Substitutions in a minibinder against a Helicobacter YopX family protein

The target was a YopX family protein from Helicobacter sp. CPD2-1, possibly a single domain of it: MKLKDFDFRIWDNGQKYAGEVVKKYIGLQGFSDDVEVELWSGFHDSKGVKIYEGDIVQDSQGNTLVVSDSVIAIIKKIDVEVIGNIHENAELRGQNE

The starting design was a minibinder of 63 residues: MSKRDRILAIILLKFARFEARQKDPGDTDERTIREIFKDLFRENPDEFPGLDPDEVFDILMAQ

Folding the sequences together gives this model.
Amino acid sequence: MKLKDFDFRIWDNGQKYAGEVVKKYIGLQGFSDDVEVELWSGFHDSKGVKIYEGDIVQDSQGNTLVVSDSVIAIIKKIDVEVIGNIHENAELRGQNE
Amino acid sequence: MSKRDRILAIILLKFARFEARQKDPGDTDERTIREIFKDLFRENPDEFPGLDPDEVFDILMAQ
Repeated sequence: MKLKDFDFRIWDNGQKYAGEVVKKYIGLQGFSDDVEVELWSGFHDSKGVKIYEGDIVQDSQGNTLVVSDSVIAIIKKIDVEVIGNIHENAELRGQNE
Repeated sequence: MSKRDRILAIILLKFARFEARQKDPGDTDERTIREIFKDLFRENPDEFPGLDPDEVFDILMAQ
């Protein structure tokens, strides 16, 4: 798979950058050493919103989970809705233990 | 390697981890995370000129 076809986002100093913007400017922008890369999971939520790493999703029972590679098998089996992310909505963080 | 190289290589590593985690039951010929990473690295030759995929993988995993 070509790098230009990867769907991802980054966070740098609390600011979100779309993967397309990053692909054009990487090497030209002063991103910090602490950038966080968040890959698209390959799935959409119940409303058609793309689910990324670091998103906070909620099931029909009100339970919340933070999206990561370790929970992707669960998310693909149930209906969820993206309700926020760990960068903007730390108070919504679920318990995915 | 440059910050550009590191960020792009991290993207490939994360995809390799996602692929490894999404295995179907009954798949008997599965690549390791390293093997998936190296395949992706080699599919993007213009992005990493002069870099060795095993060396880059080892650098990322040591962090």

The binder's first helix lay across a hydrophobic patch that included target Phe6, Phe8, Val37 and Leu39, with the acidic Asp33, Glu53 and Asp69 nearby. The end of its second helix and the following loop met the target's N-terminus, Met1 to Leu3. Each step altered the working design, meaning the best so far, and was judged against it. No affinity was measured here, and all structures and outcomes are computed predictions.

Step 1. The p.Glu47Thr variant was predicted to keep the affinity of the working design. In the binder's loop, Glu47 had rested against target Leu3, which the shorter threonine only grazed. That contact therefore appeared dispensable. With nothing gained, the starting sequence remained the working design.

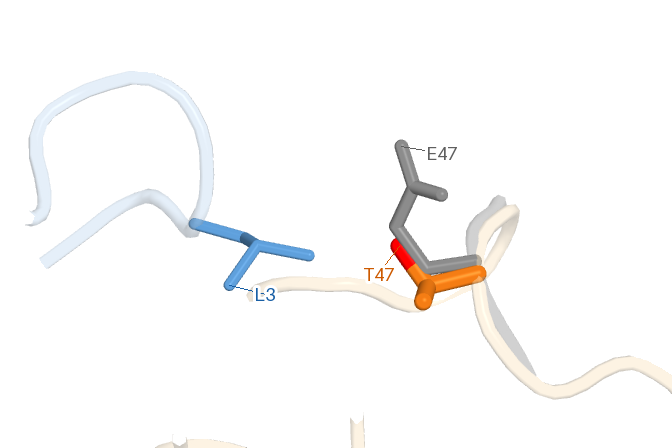
The p.Glu47Thr substitution beside target Leu3, with the old side chain in gray, the new one in orange and target residues in blue. Each close-up shows one of several predicted models, with close polar atoms joined by dashes; a bond that most other predictions lack is treated as absent in the text.

Step 2. With p.Lys3Tyr + p.Ile7Tyr, modelled engagement with the target faded, and the pair was dropped. Early in the first helix, Lys3 had formed a salt bridge with target Asp33 and a hydrogen bond to the backbone of Phe31, while Ile7 touched target Ile26 and Val35. The variant could not be placed reliably. Lost charge or added bulk could each have been responsible.

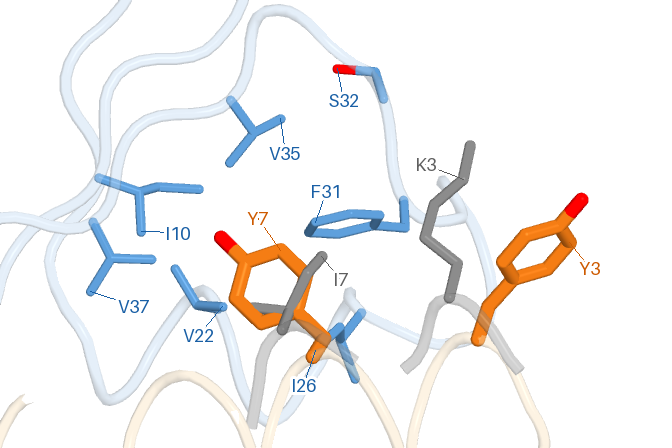
The p.Lys3Tyr + p.Ile7Tyr substitutions with target Ile26, Phe31, Ser32 and Val35.

Step 3. The p.Ile11Lys variant was expected to bind far less avidly than the working design and was discarded. Ile11, on the first helix, had nestled against target Phe6 and Phe8. No dependable binding geometry emerged for lysine, plausibly because burying a charge against aromatic rings costs it its favorable contact with water.

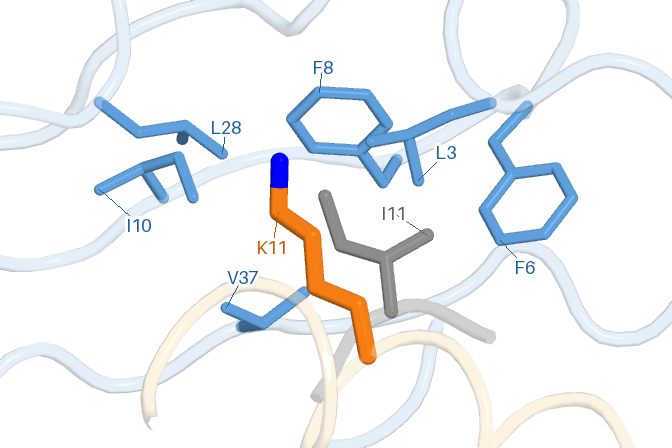
The p.Ile11Lys substitution among target Leu3, Phe6, Phe8 and Val37.

Step 4. Under p.Ile7Gly + p.Lys14Ile, predicted affinity decreased sharply, and neither substitution was kept. Lys14 had lain along target Val37 and Leu39, hydrogen bonding to the Val37 backbone and pairing with Glu53. Isoleucine can supply neither polar interaction, while glycine removes the side chain at position 7 and tends to loosen helices. The variant's placement was uncertain, and the two effects could not be separated.

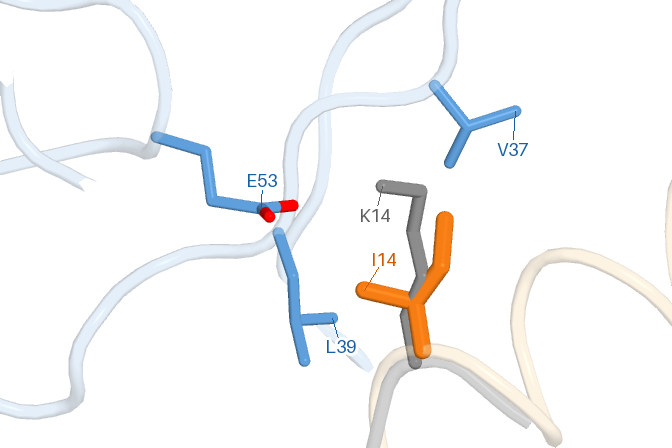
The p.Lys14Ile substitution, laid onto the earlier design's pose, with target Val37, Leu39 and Glu53.

Step 5. The pair p.Lys14Arg + p.Glu47Met seemed to hurt modelled binding and was set aside. Arginine retained the positive charge, but its broad, flat tip may not have fitted where lysine reached both the target's Val37 backbone and Glu53. Without a trustworthy model of the complex, the methionine in the binder's loop was an equally possible cause.

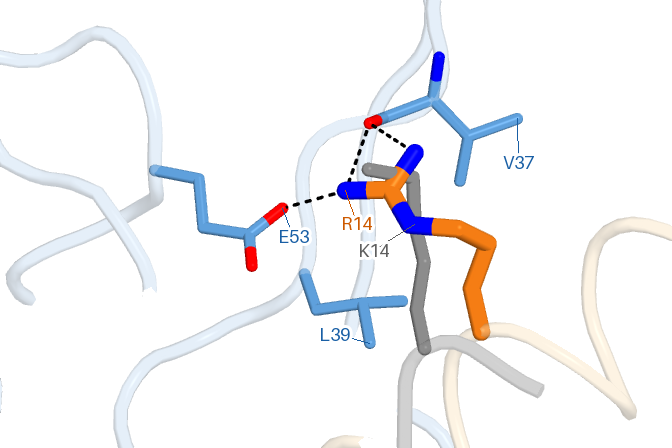
The p.Lys14Arg substitution with target Val37, Leu39 and Glu53.

Step 6. Against the target, p.Ile7Leu + p.Glu43Lys made for an essentially unchanged binder in the prediction. Leu7 kept the contacts with target Ile26 and Val35 and added Phe31. On the second helix, Lys43 lost the glutamate's hydrogen bond to the target Met1 backbone, although its own backbone still bonded to target Lys2. Either both substitutions were tolerated or they offset each other, and the working design stayed as it was.

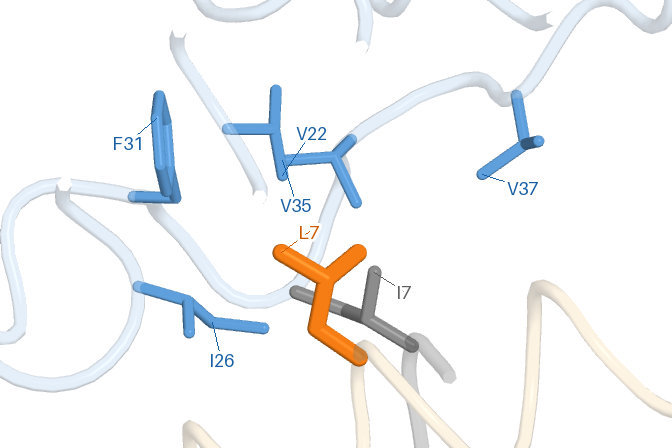
The p.Ile7Leu substitution with target Ile26, Phe31 and Val35.

Step 7. The p.Phe18Met + p.Leu40Ala variant was predicted to gain affinity and became the working design. On the first helix, Met18 preserved the phenylalanine's contacts with target Leu39, Ser41 and Glu53, though not Asp69. A flexible chain may have suited this partly polar surface better than a rigid ring. On the second helix, Leu40 had only brushed target Met1 and Phe6, and alanine made no lasting contact. Binder Ile11 also reached target Leu3. Neither substitution could be credited alone.

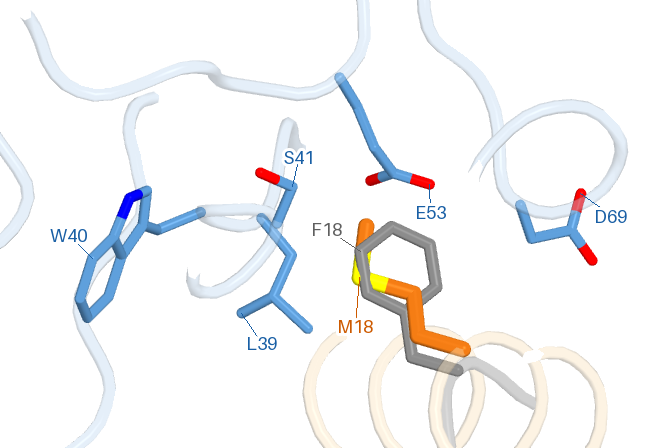
The p.Phe18Met substitution with target Leu39, Ser41, Glu53 and Asp69.

Step 8. With p.Phe15His, modelled engagement intensified, and the substitution was carried forward. Phe15, on the first helix, had touched target Met1 and Phe6, whereas the smaller, more polar histidine touched only Phe6. Elsewhere, binder Asp24 gained a salt bridge with target Lys76, and binder Arg6 lost its hydrogen bond to the target Asp33 backbone. These contacts did not clearly explain the improvement.

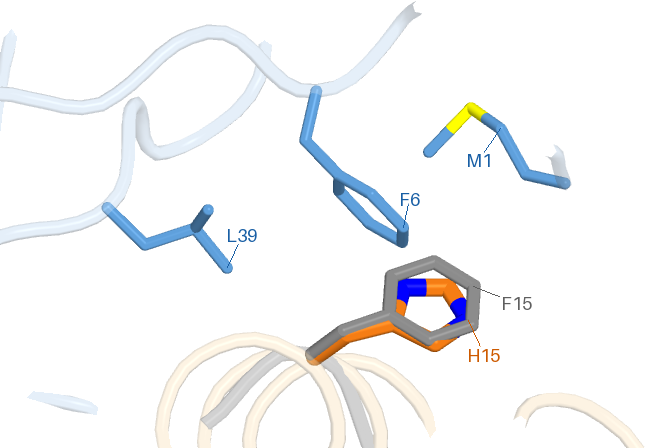
The p.Phe15His substitution with target Met1, Phe6 and Leu39.

Step 9. The p.Lys3Pro + p.Glu47Tyr variant was expected to bind less avidly than the working design and was not retained. Proline gave up the lysine's hydrogen bond to target Phe31 and salt bridge with Asp33, scarcely reaching either residue. Tyr47 still leaned on target Leu3. The lost polar anchoring offered a plausible reason, but the tyrosine could also have been responsible.

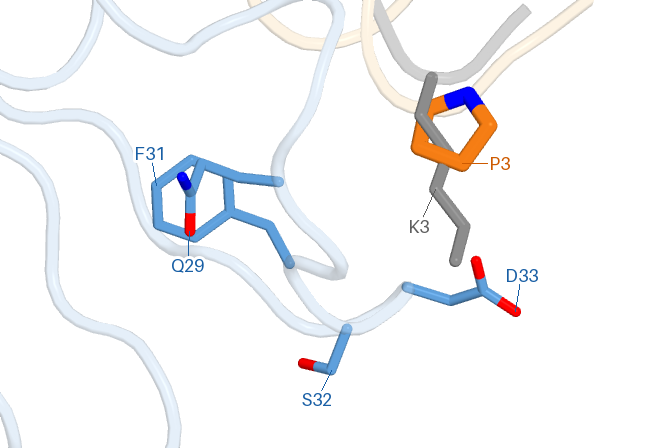
The p.Lys3Pro substitution with target Phe31, Ser32 and Asp33.

Step 10. After p.Leu12Phe, predicted affinity decreased, so leucine stayed. Leu12, on the first helix, had touched both target Leu3 and Phe6, but phenylalanine kept only Phe6. Binder Ile11 and Phe48 lost their contacts with target Leu3 as well. A side chain of different shape apparently unsettled the whole hydrophobic cluster.

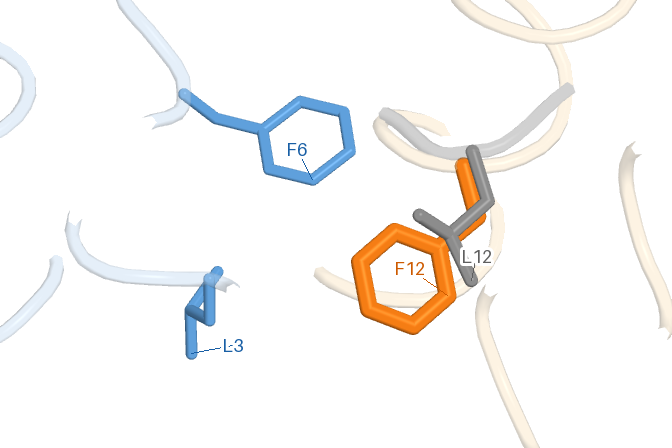
The p.Leu12Phe substitution with target Leu3 and Phe6.

Step 11. The p.Ile10Thr substitution seemed not to matter for modelled binding and was not adopted. Threonine, branched like isoleucine, kept this first-helix position against target Val37, suggesting that a smaller, more polar residue sufficed. The salt bridge from binder Asp24 to target Lys76 disappeared without an evident net cost, while binder Pro25 picked up target Ala73.

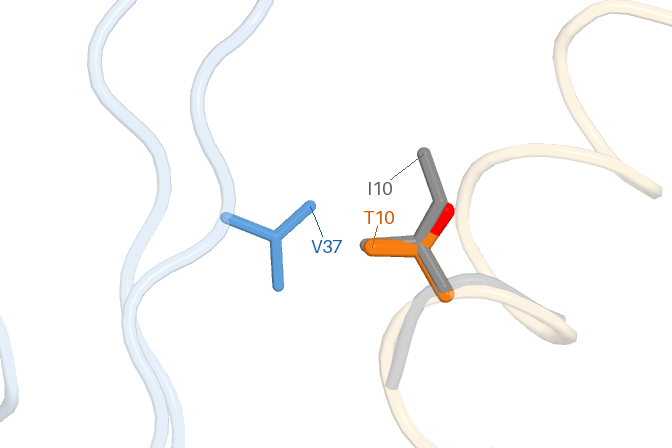
The p.Ile10Thr substitution beside target Val37.

Step 12. Alone, p.Glu47Tyr made for a worse predicted binder and was rejected. Tyrosine touched target Leu3 just as glutamate had, and the bridge from binder Asp24 to target Lys76 was lost. Because threonine had been tolerated here earlier, added bulk was a likelier cause than lost charge. The result also meant that the decline in step 9 could not be assigned to proline.

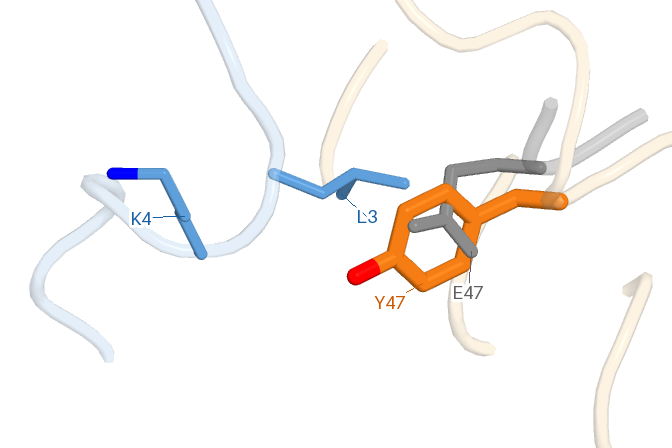
The p.Glu47Tyr substitution with target Leu3 and Lys4.

Step 13. The p.Gln22Leu variant was predicted to gain affinity and became the working design. Late in the first helix, Gln22 had touched target Ile72 and formed a backbone hydrogen bond with Lys76. Leucine lost that bond but packed against both target Ile72 and Phe43, while binder Arg21 and Pro25 settled onto target Ile72 and Ala73. Covering this hydrophobic patch apparently outweighed the lost polar links, which included binder Asp24's salt bridge.

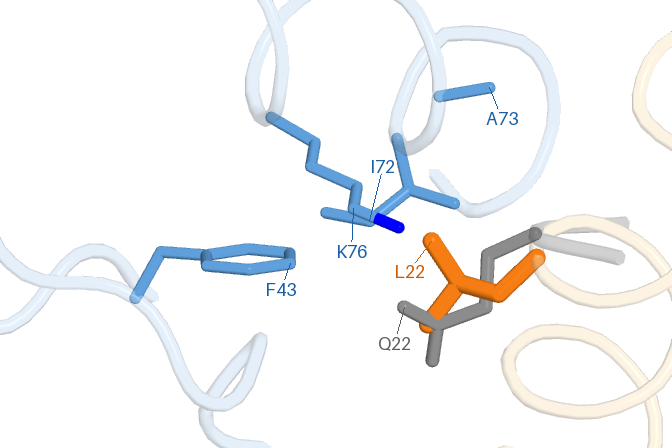
The p.Gln22Leu substitution with target Phe43, Ile72, Ala73 and Lys76.

Step 14. When p.Glu47Tyr was applied to the new working design, modelled engagement faded again, and glutamate stayed. The loop residue still touched target Leu3, and no other contact changed. The contacts thus left the penalty unexplained, although its recurrence argued against tyrosine here.

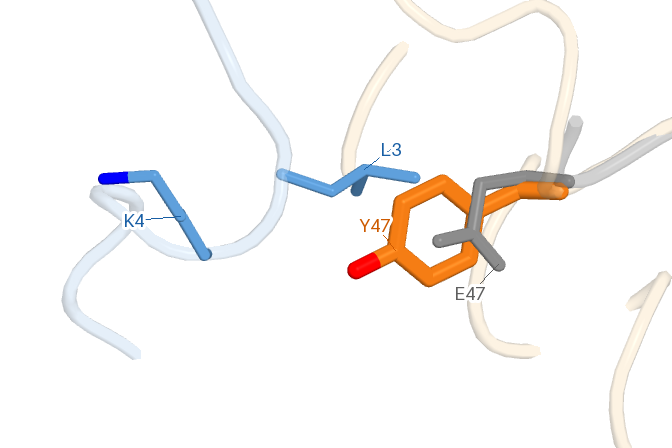
The p.Glu47Tyr substitution with target Leu3 and Lys4.

Step 15. The p.Leu22Met variant was expected to bind less avidly than the working design and was dropped. Methionine still reached target Phe43 and Ile72, and both polar links to target Lys76 returned. However, binder Arg21 and Pro25 lost their packing on target Ile72 and Ala73. Leucine's branched shape, beyond its hydrophobicity, seemed to seat this end of the helix.

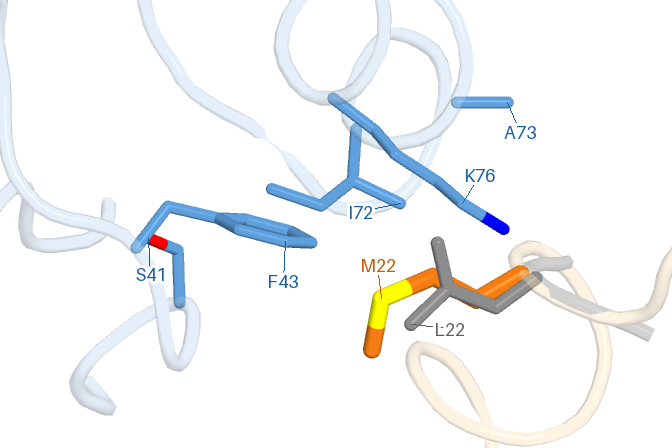
The p.Leu22Met substitution with target Phe43, Ile72, Ala73 and Lys76.

Step 16. Under p.Met18Trp, predicted affinity decreased steeply, so methionine was retained. Tryptophan reached target Ser68 and Ile72 but left Leu39, and binder Arg21 and Pro25 again came away from target Ile72 and Ala73. The large ring probably crowded the site, consistent with the earlier gain when methionine replaced phenylalanine as part of a pair.

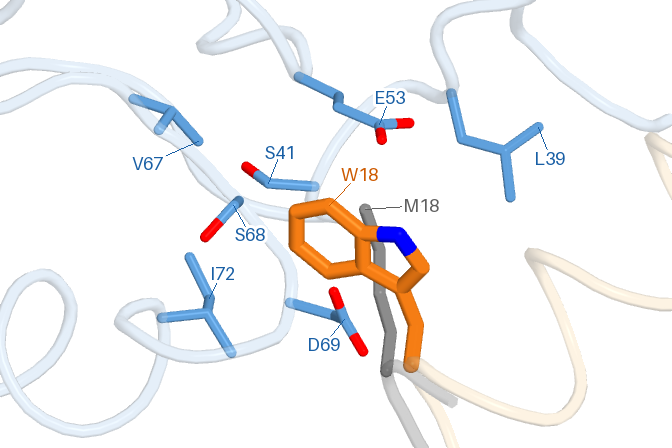
The p.Met18Trp substitution with target Leu39, Ser41, Glu53, Ser68, Asp69 and Ile72.

Step 17. The p.Gln63Ser substitution seemed to make no difference to modelled binding, and the working design stood. Neither glutamine nor serine at the binder's C-terminus made a persistent contact with the target, so there was little to gain or lose.

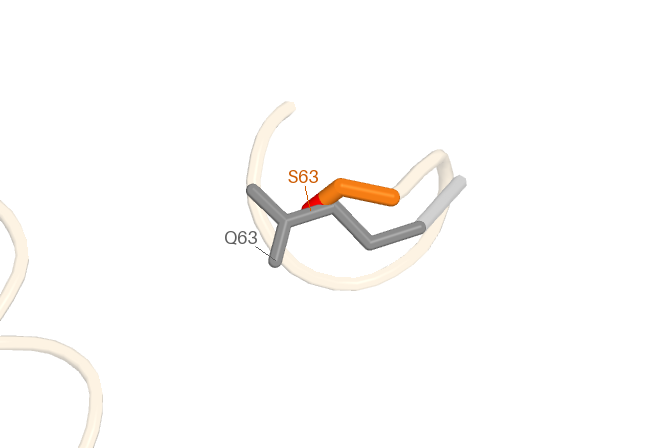
The p.Gln63Ser substitution, with no target residue close enough to be drawn.

Step 18. Against the target, p.Ile11Val + p.Ala16Gly made for a worse predicted binder, and the pair was discarded. Valine kept target Leu3, Phe6 and Phe8 but no longer reached Val37. Position 16 made no stable target contact with either residue, though glycine may have weakened the first helix. An underfilled interface, a looser helix or both could have explained the decline.

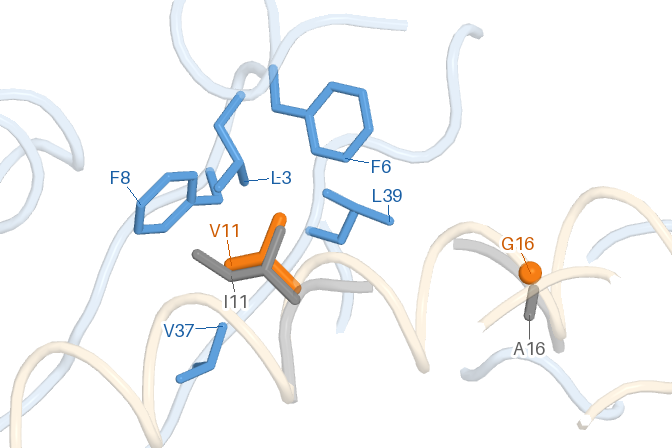
The p.Ile11Val + p.Ala16Gly substitutions with target Leu3, Phe6, Phe8 and Val37.

Step 19. The p.Leu12Met variant was predicted to lose much affinity and was rejected. Like phenylalanine, methionine held target Phe6 but lost Leu3, as did binder Ile11 beside it. Farther away, binder Arg21 and Pro25 lost their packing, and the returning bridge from binder Asp24 to target Lys76 did not compensate. Both replacements suggested that this position needed leucine's particular shape.

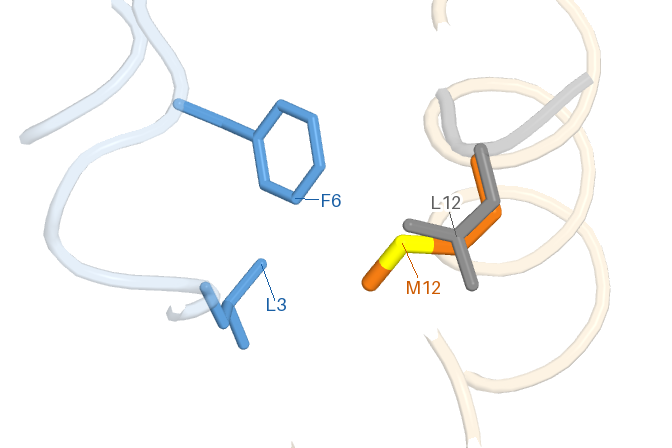
The p.Leu12Met substitution with target Leu3 and Phe6.

The best design overall came from step 13 and carried p.Phe15His + p.Phe18Met + p.Gln22Leu + p.Leu40Ala. It was predicted to bind far better than the starting design, with a confidently modelled interface.

Its sequence was: MSKRDRILAIILLKHARMEARLKDPGDTDERTIREIFKDAFRENPDEFPGLDPDEVFDILMAQ

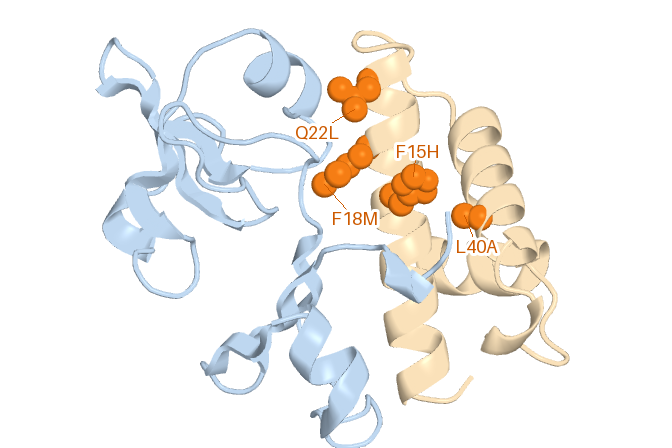
The whole final complex, with the target in pale blue, the binder in pale orange and side chains that differ from the start as orange spheres.

For this target, the predictions favored a helix with closely fitted aliphatic side chains. Binder Ile11 and Leu12 covered the cluster around target Leu3 and Phe6, and Leu22 covered target Phe43 and Ile72. Between them, histidine was preferred to phenylalanine at position 15, and flexible methionine served at 18, although it arrived together with Ala40. Binder Lys3 and Lys14 paired with target Asp33 and Glu53 and bonded to nearby backbone. Both looked worth keeping, though neither was replaced alone. Binder Glu43 and Asn44 held the target's N-terminal backbone.

The predictions disfavored lysine at binder position 11, phenylalanine or methionine at 12, tryptophan at 18, methionine at 22 and tyrosine at 47. Both pairs that put glycine in the first helix also fared poorly, whereas positions 10 and 63 tolerated small polar residues. A salt bridge to target Lys76 was no dependable guide, and the models favored snug packing on the neighboring Ile72 and Ala73 instead.